An exposed phenylalanine on a helix of the ribonuclease P protein component from Fastidiosipila sanguinis marked the site for this 76-residue minibinder. Beside the helix lay target strands rich in lysine and arginine. Every structure and every effect on binding described here came from a predictive model, not from measurement.

Target sequence: MNLEKLKKNYEFSKVFKSGKRQFGRELSIYFVKNKLAYNRLGFTTVKKYGNAVQRNRERRLLREAYRNLEPQLKHGYDIVIMGRNSEKISDYHSVRADMLKLFTRAKLLEETTEICSE

Starting binder sequence: DEMERVKERLDRFLARYASEWNVLVYPDGEGVAVFILFVLKNGNGEENSIEAKAKNLRELYRKAVRKILRKVRENQ

The two are predicted to dock like this:
């Protein structure tokens, strides 16, 4: 499935204004139901006195973790994932774990049967 | 362009009060709008937001700054 993207600033602002969000240690997610059969994704990072290289690395980690988790997500949401500076150096595993936790709290994971699936 | 310059001005202004922020400037009808998320340096870590709309970028900047300063004062 192709990854559909949010591109324009007003699209991001609409998601942010929804008030639906989950905050994690390494990232935040903001989300709102859309009228489409698929999700649309935006990635961004907070502005800080950090450099652009660090922000680009954060975006790559977020994108990779999202790609890994996307098969488990419900459809029909506009989602913004925002990298947040932490005092620890981020790696893929910590980002993925945090992202999964936030998707769980947000109830964005596809429901499975009680099988819980091994 | 002119919207990017206003965003840069807001970035410099926010750097004085916030530890992290995200500024979105965009066209709104015949005017302009801004939406800003930010965490205050001396706050409780809580995310704040402001929104402003104006007929032009000069007024937009002034409105945004006023709203940010109000949030700063409310967190004293």
């Amino acid at each position: 499935m192709n990854l559909e993207k949010l591109k324009k600033n007003y699209e991001f602002s609409k998601v942010f204004k929804s008030g639906k969000r989950q905050f994690g240690r390494e990232l935040s997610i903001y989300f709102v139901k859309n009228k489409l059969a698929y999700n649309r994704l935006g990635f961004t990072t907070v502005k800080k006195y950090g450099n652009a290289v660090q922000r680009n690395r954060e975006r790559r980690l977020l994108r990779e973790a999202y790609r890994n988790l996307e098969p488990q997500l419900k459809h029909g949401y506009d989602i913004v994932i925002m990298g947040r500076n932490s005092e620890k150096i981020s790696d893929y595993h910590s980002v993925r774990a945090d992202m999964l936790k936030l998707f769980t709290r947000a109830k964005l994971l596809e429901e499975t049967t009680e099988i819980c699936s091994e | 362009d002119e919207m990017e310059r206003v965003k840069e001005r807001l970035d410099r202004f926010l750097a004085r009060y916030a530890s992290e922020w995200n500024v979105l400037v965009y066209p709104d009808g015949e005017g302009v709008a801004v939406f800003i998320l930010f965490v205050l340096k001396n706050g409780n870590g809580e995310e704040n937001s402001i929104e402003a709309k104006a007929k032009n970028l000069r007024e937009l900047y002034r409105k945004a700054v006023r709203k940010i300063l109000r949030k700063v004062r409310e967190n004293q």

That phenylalanine, the target's F16, initially touched binder residues L24, F35 and L37. Each candidate was built on the best design so far, called the reference, and compared with it.

The first candidate carried S19A, in the binder's first strand, where serine only grazed the target's K47 and K48. The bottom line was improved predicted binding, and it became the reference. Alanine grazed the same lysines, so the contacts did not explain the gain.

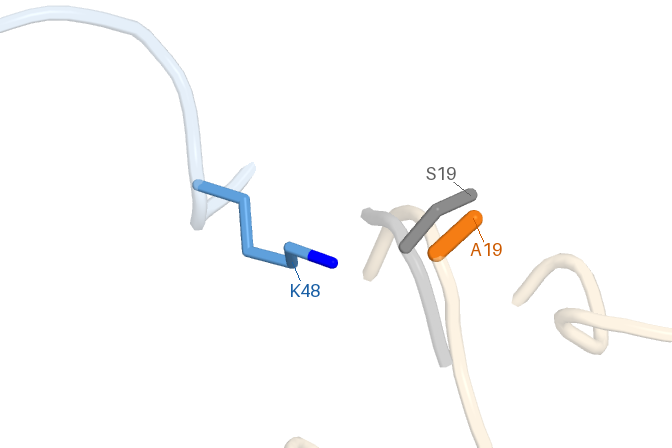
S19A beside target K48, with the old side chain gray, the new one orange and the target blue. The close-ups each come from a single predicted structure, whose polar contacts are dashed; only those that persist from model to model count as bonds in the text.

D11S changed an aspartate in the binder's first helix that had begun in a salt bridge with target K47 but now only brushed it. Carrying D11S, the modelled complex appeared less stable than the reference. Serine made no lasting contact, although binder E20 gained a salt bridge to target K48. Losing a negative charge near this basic patch may have been the cost.

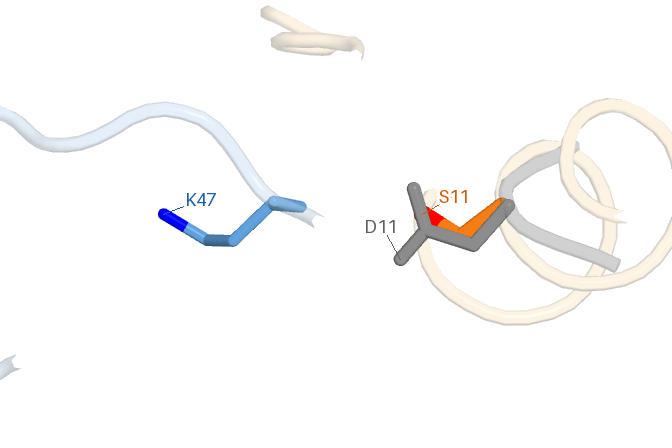
D11S with target K47.

E47W replaced a binder loop glutamate that formed a salt bridge with the target's R21, lay against its F23 and Y30, and hydrogen-bonded to Y30. When we introduced it, we saw far looser predicted binding. The binder could not be placed reliably, perhaps because the bulky indole could neither fit nor reproduce those polar contacts.

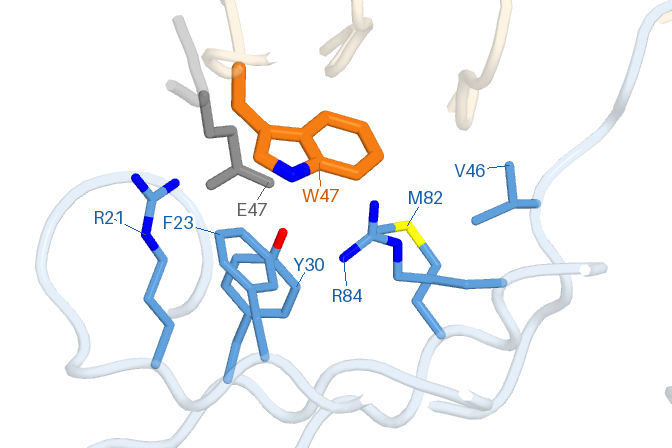
E47W with target R21, F23, Y30, V46, M82 and R84.

E47Q edited the same glutamate, with its links to target R21, F23 and Y30. The predicted affinity exceeded that of the reference, and the edit was kept. Glutamine hydrogen-bonded to R21 and Y30 and still rested on F23. The charge was apparently dispensable, and a neutral amide may be easier to bury beside aromatic rings.

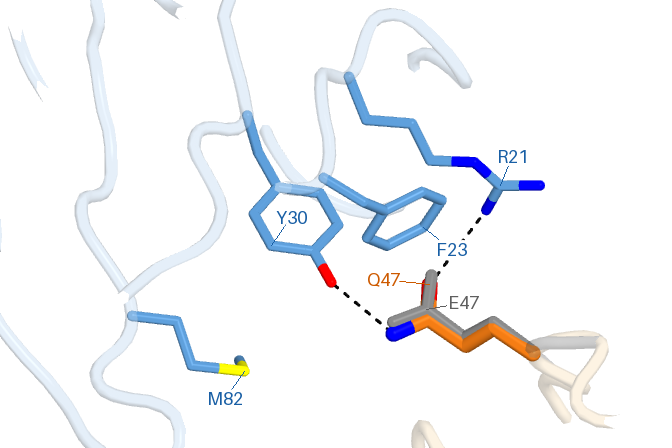
E47Q with target R21, F23, Y30 and M82.

V25I lengthened a first-strand residue of the binder whose backbone hydrogen-bonded to target N9. The verdict was poorer predicted binding, so valine stayed. Isoleucine preserved that bond, leaving no clear reason for the decline.

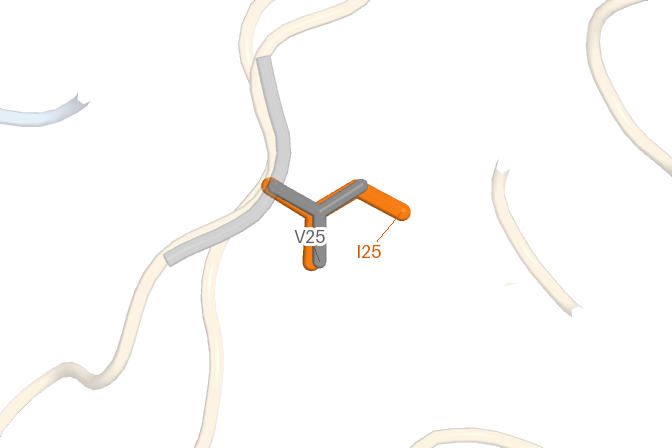
V25I, with no target residue near enough to draw.

Q47F returned to the binder loop, where glutamine bonded to target R21 and Y30 and touched F23. With it, the computed complex appeared far less stable than the reference. No trustworthy binding arrangement emerged. Taken with tryptophan, this suggested that the position needed a flexible, hydrogen-bonding side chain despite its aromatic neighbours.

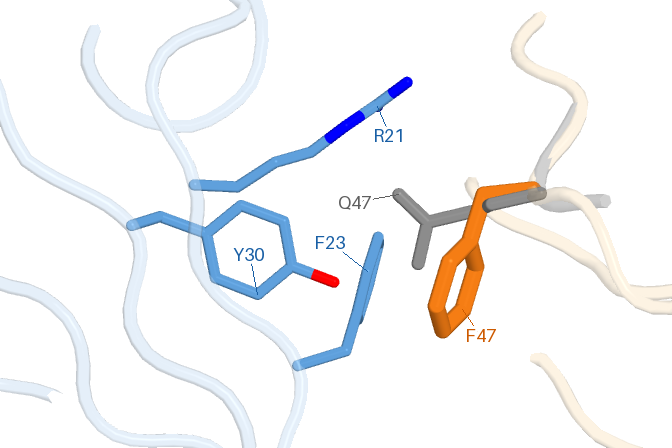
Q47F laid onto the earlier design's pose, with target R21, F23 and Y30.

W21I altered the binder's first strand, where tryptophan shared a backbone hydrogen bond with target K47 and lay against K47 and K48. On introducing it, we saw much looser predicted binding. The docking became uncertain. A broad indole can support the long hydrocarbon stems of lysines, which compact isoleucine probably could not match.

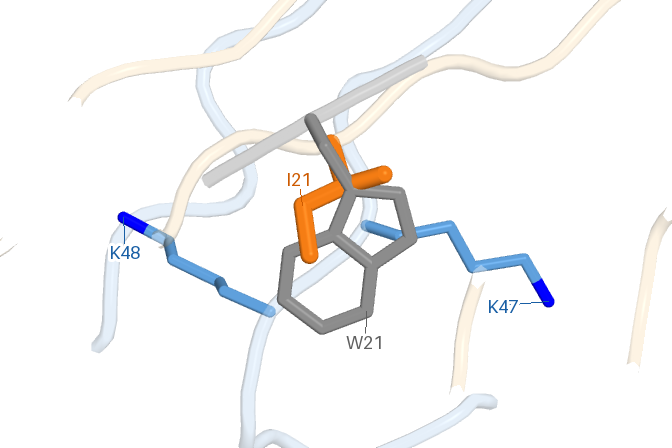
W21I laid onto the earlier design's pose, with target K47 and K48.

E20D shortened the neighbouring binder glutamate, which touched target V46 and K48 and formed a salt bridge with R84. The predicted affinity trailed far behind that of the reference. The model found no dependable placement. Since the charge was unchanged, reach probably mattered, or else aspartate's weaker preference for strands.

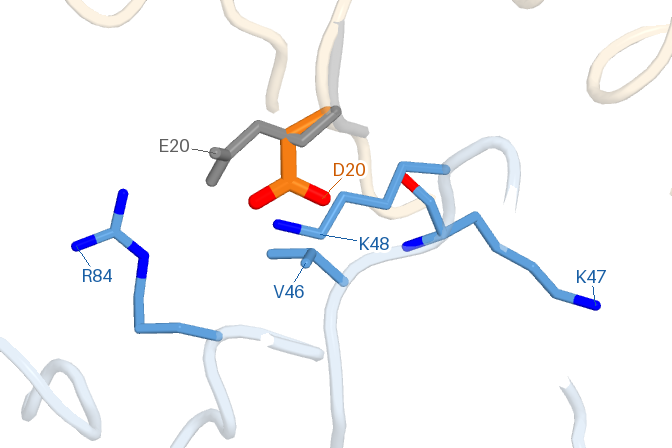
E20D laid onto the earlier design's pose, with target V46, K47, K48 and R84.

N22L replaced an asparagine in the same binder strand that hydrogen-bonded to target T44 and the backbone of T45, and touched M82. The bottom line was improved predicted binding, making this the new reference. Leucine gave up those contacts and settled against target F16. Covering that ring with a nonpolar side chain was apparently worth more than the hydrogen bonds.

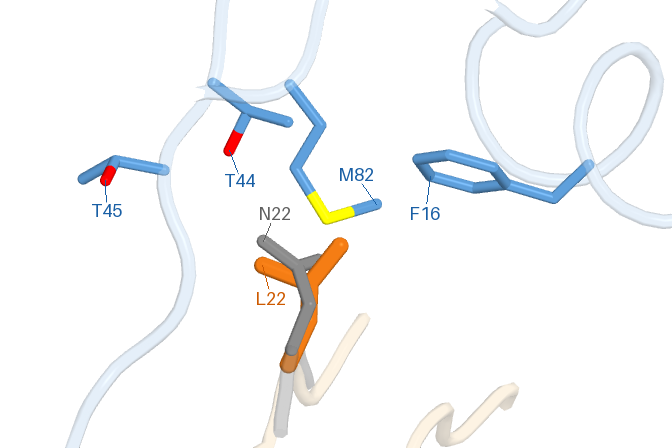
N22L with target F16, T44, T45 and M82.

L37G removed a side chain from the binder's second strand that rested on target F16 and Y30. Carrying it, the modelled complex appeared much less stable than the reference. Glycine scarcely reached F16, and the binder shifted, forming new hydrogen bonds to target S28 and N85 while losing its backbone pairing with target K47 and Y49. Leucine had probably held the binder in register by filling the space beside the rings.

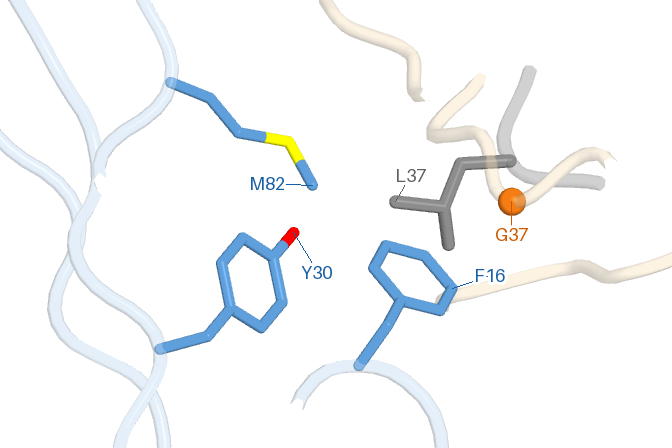
L37G with target F16, Y30 and M82.

V25I was then tried on the reference containing L22, where the binder's valine still bonded through its backbone to target N9. This time we saw steady predicted binding, and the edit was not adopted. The bond again survived, and in neither background did the extra carbon offer an advantage.

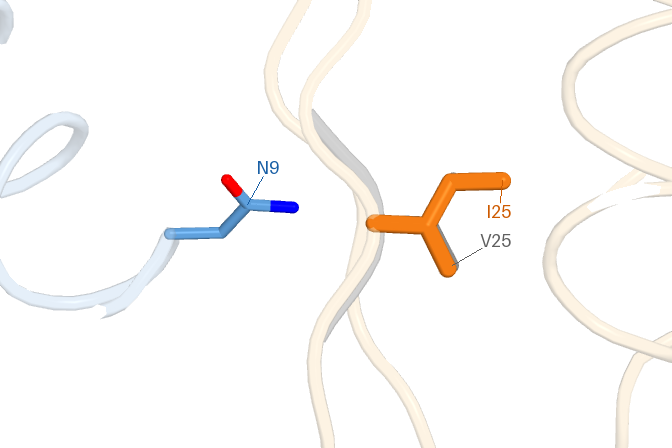
V25I with target N9.

N48F changed an asparagine in the binder's third strand that had no persistent contact with the target. The predicted affinity roughly equalled that of the reference, which stood. Phenylalanine found no partner either, so its added surface presumably went unused.

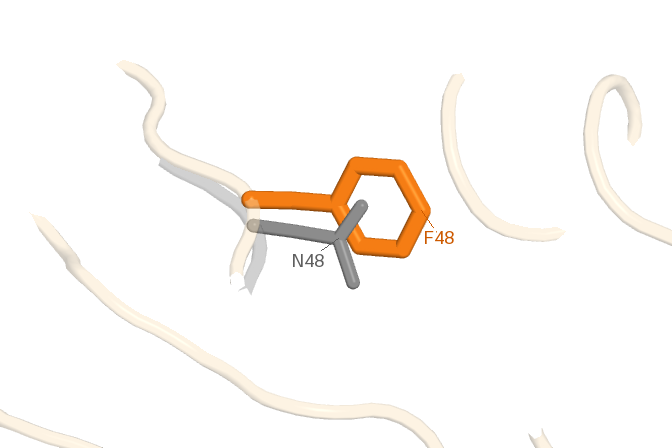
N48F, with no target residue within drawing range.

K41Q neutralised a binder loop lysine that leaned on target Y49. In short, predicted binding was essentially unaffected, and lysine was retained. Glutamine leaned on the same ring, suggesting that this contact did not depend on charge.

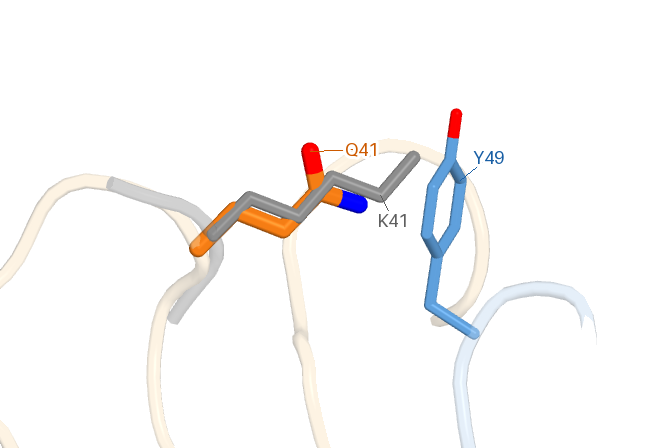
K41Q with target Y49.

A19Y enlarged the binder's first-strand alanine, whose backbone now hydrogen-bonded to that of target Y49. Carrying it, the computed complex appeared about as stable as the reference, so alanine remained. Tyrosine kept the bond, and binder E20 gained a salt bridge to target K48 without evident benefit. A contact made through the backbone plausibly left room for very different side chains.

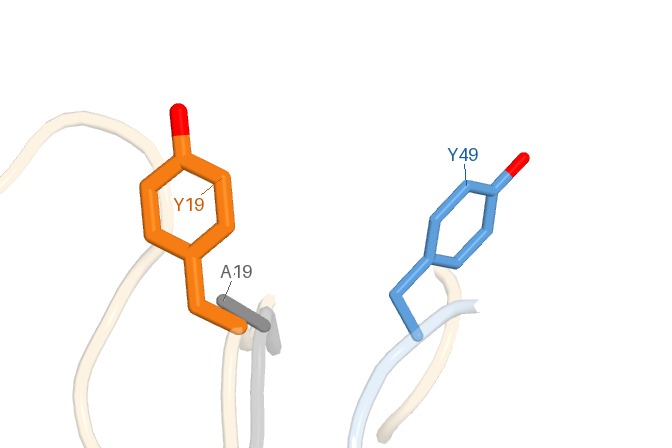
A19Y with target Y49.

Y26V replaced a tyrosine in the binder's first strand that lay across target N9, Y10 and S13 and hydrogen-bonded to S13. When we introduced it, we saw far looser predicted binding. The binder's position became unreliable, probably because valine could neither span that stretch of helix nor supply the hydrogen bond.

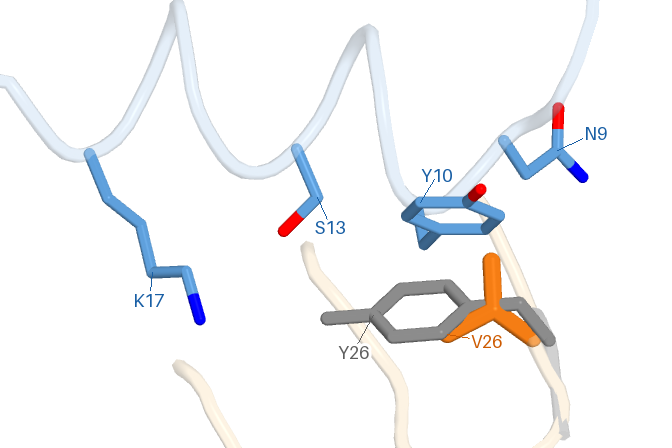
Y26V laid onto the earlier design's pose, with target N9, Y10, S13 and K17.

W21N revisited the binder's tryptophan, which now touched target Y49 as well as K47 and K48. The predicted affinity fell far short of the reference's. Asparagine retained the backbone bond to K47 but none of the packing, and binder A19 and K41 both lost hold of target Y49. As with isoleucine, a smaller side chain seemed unable to replace the large ring.

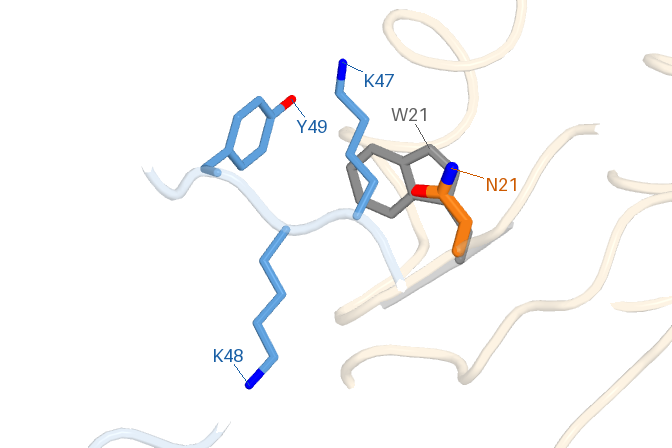
W21N with target K47, K48 and Y49.

Y26N put a small polar residue in place of the binder tyrosine covering target N9, Y10 and S13. The result was much poorer predicted binding. Asparagine still touched N9 and Y10 and bonded to the Y10 backbone, but lost S13. Farther away, binder A19 and K41 parted from target Y49, and binder W21 from target K48. Both replacements suggested that tyrosine's full length helped seat the whole strand.

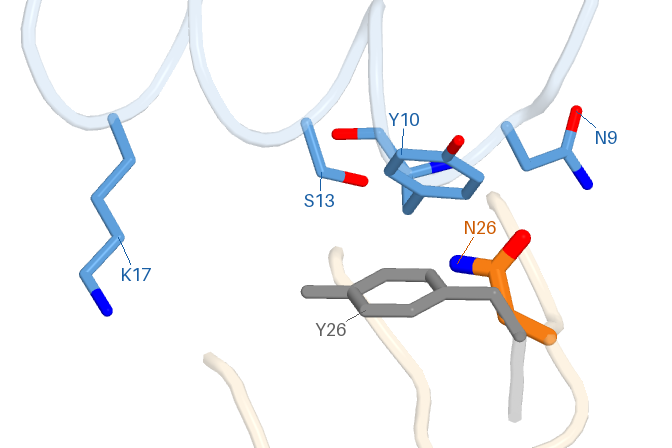
Y26N with target N9, Y10, S13 and K17.

The best design overall combined S19A, E47Q and N22L. It was predicted to bind far better than the starting design, with a confidently modelled interface.

Final binder sequence: DEMERVKERLDRFLARYAAEWLVLVYPDGEGVAVFILFVLKNGNGEQNSIEAKAKNLRELYRKAVRKILRKVRENQ

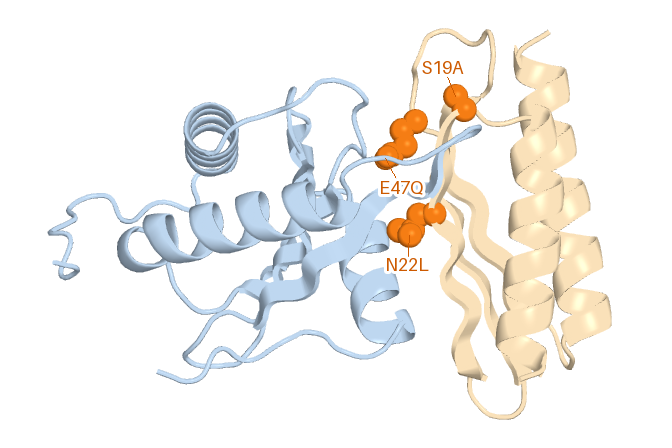
The final complex, with the target pale blue, the binder pale orange and side chains that differ from the start as orange spheres.

The predictions favored a nonpolar cover for the target's F16, supplied by binder L22 and L37 alongside the untested L24 and F35. They favored large aromatics along the binder's first strand: W21 against target K47, K48 and Y49, and Y26 against target N9, Y10 and S13. Backbone hydrogen bonds from binder positions 19, 21 and 25 accompanied that packing. Among the binder's polar residues, the model preferred glutamate to aspartate at 20, aspartate to serine at 11, and glutamine at 47, beside target F23 and Y30. The binder's salt bridge from E51 to target K17 persisted but was never tested.

Binder positions 41 and 48 tolerated the edits tried, and 19 accepted alanine or tyrosine. The edits to avoid, according to these predictions, were those that shrank binder residues 20, 21, 26 or 37, or put an aromatic ring at 47.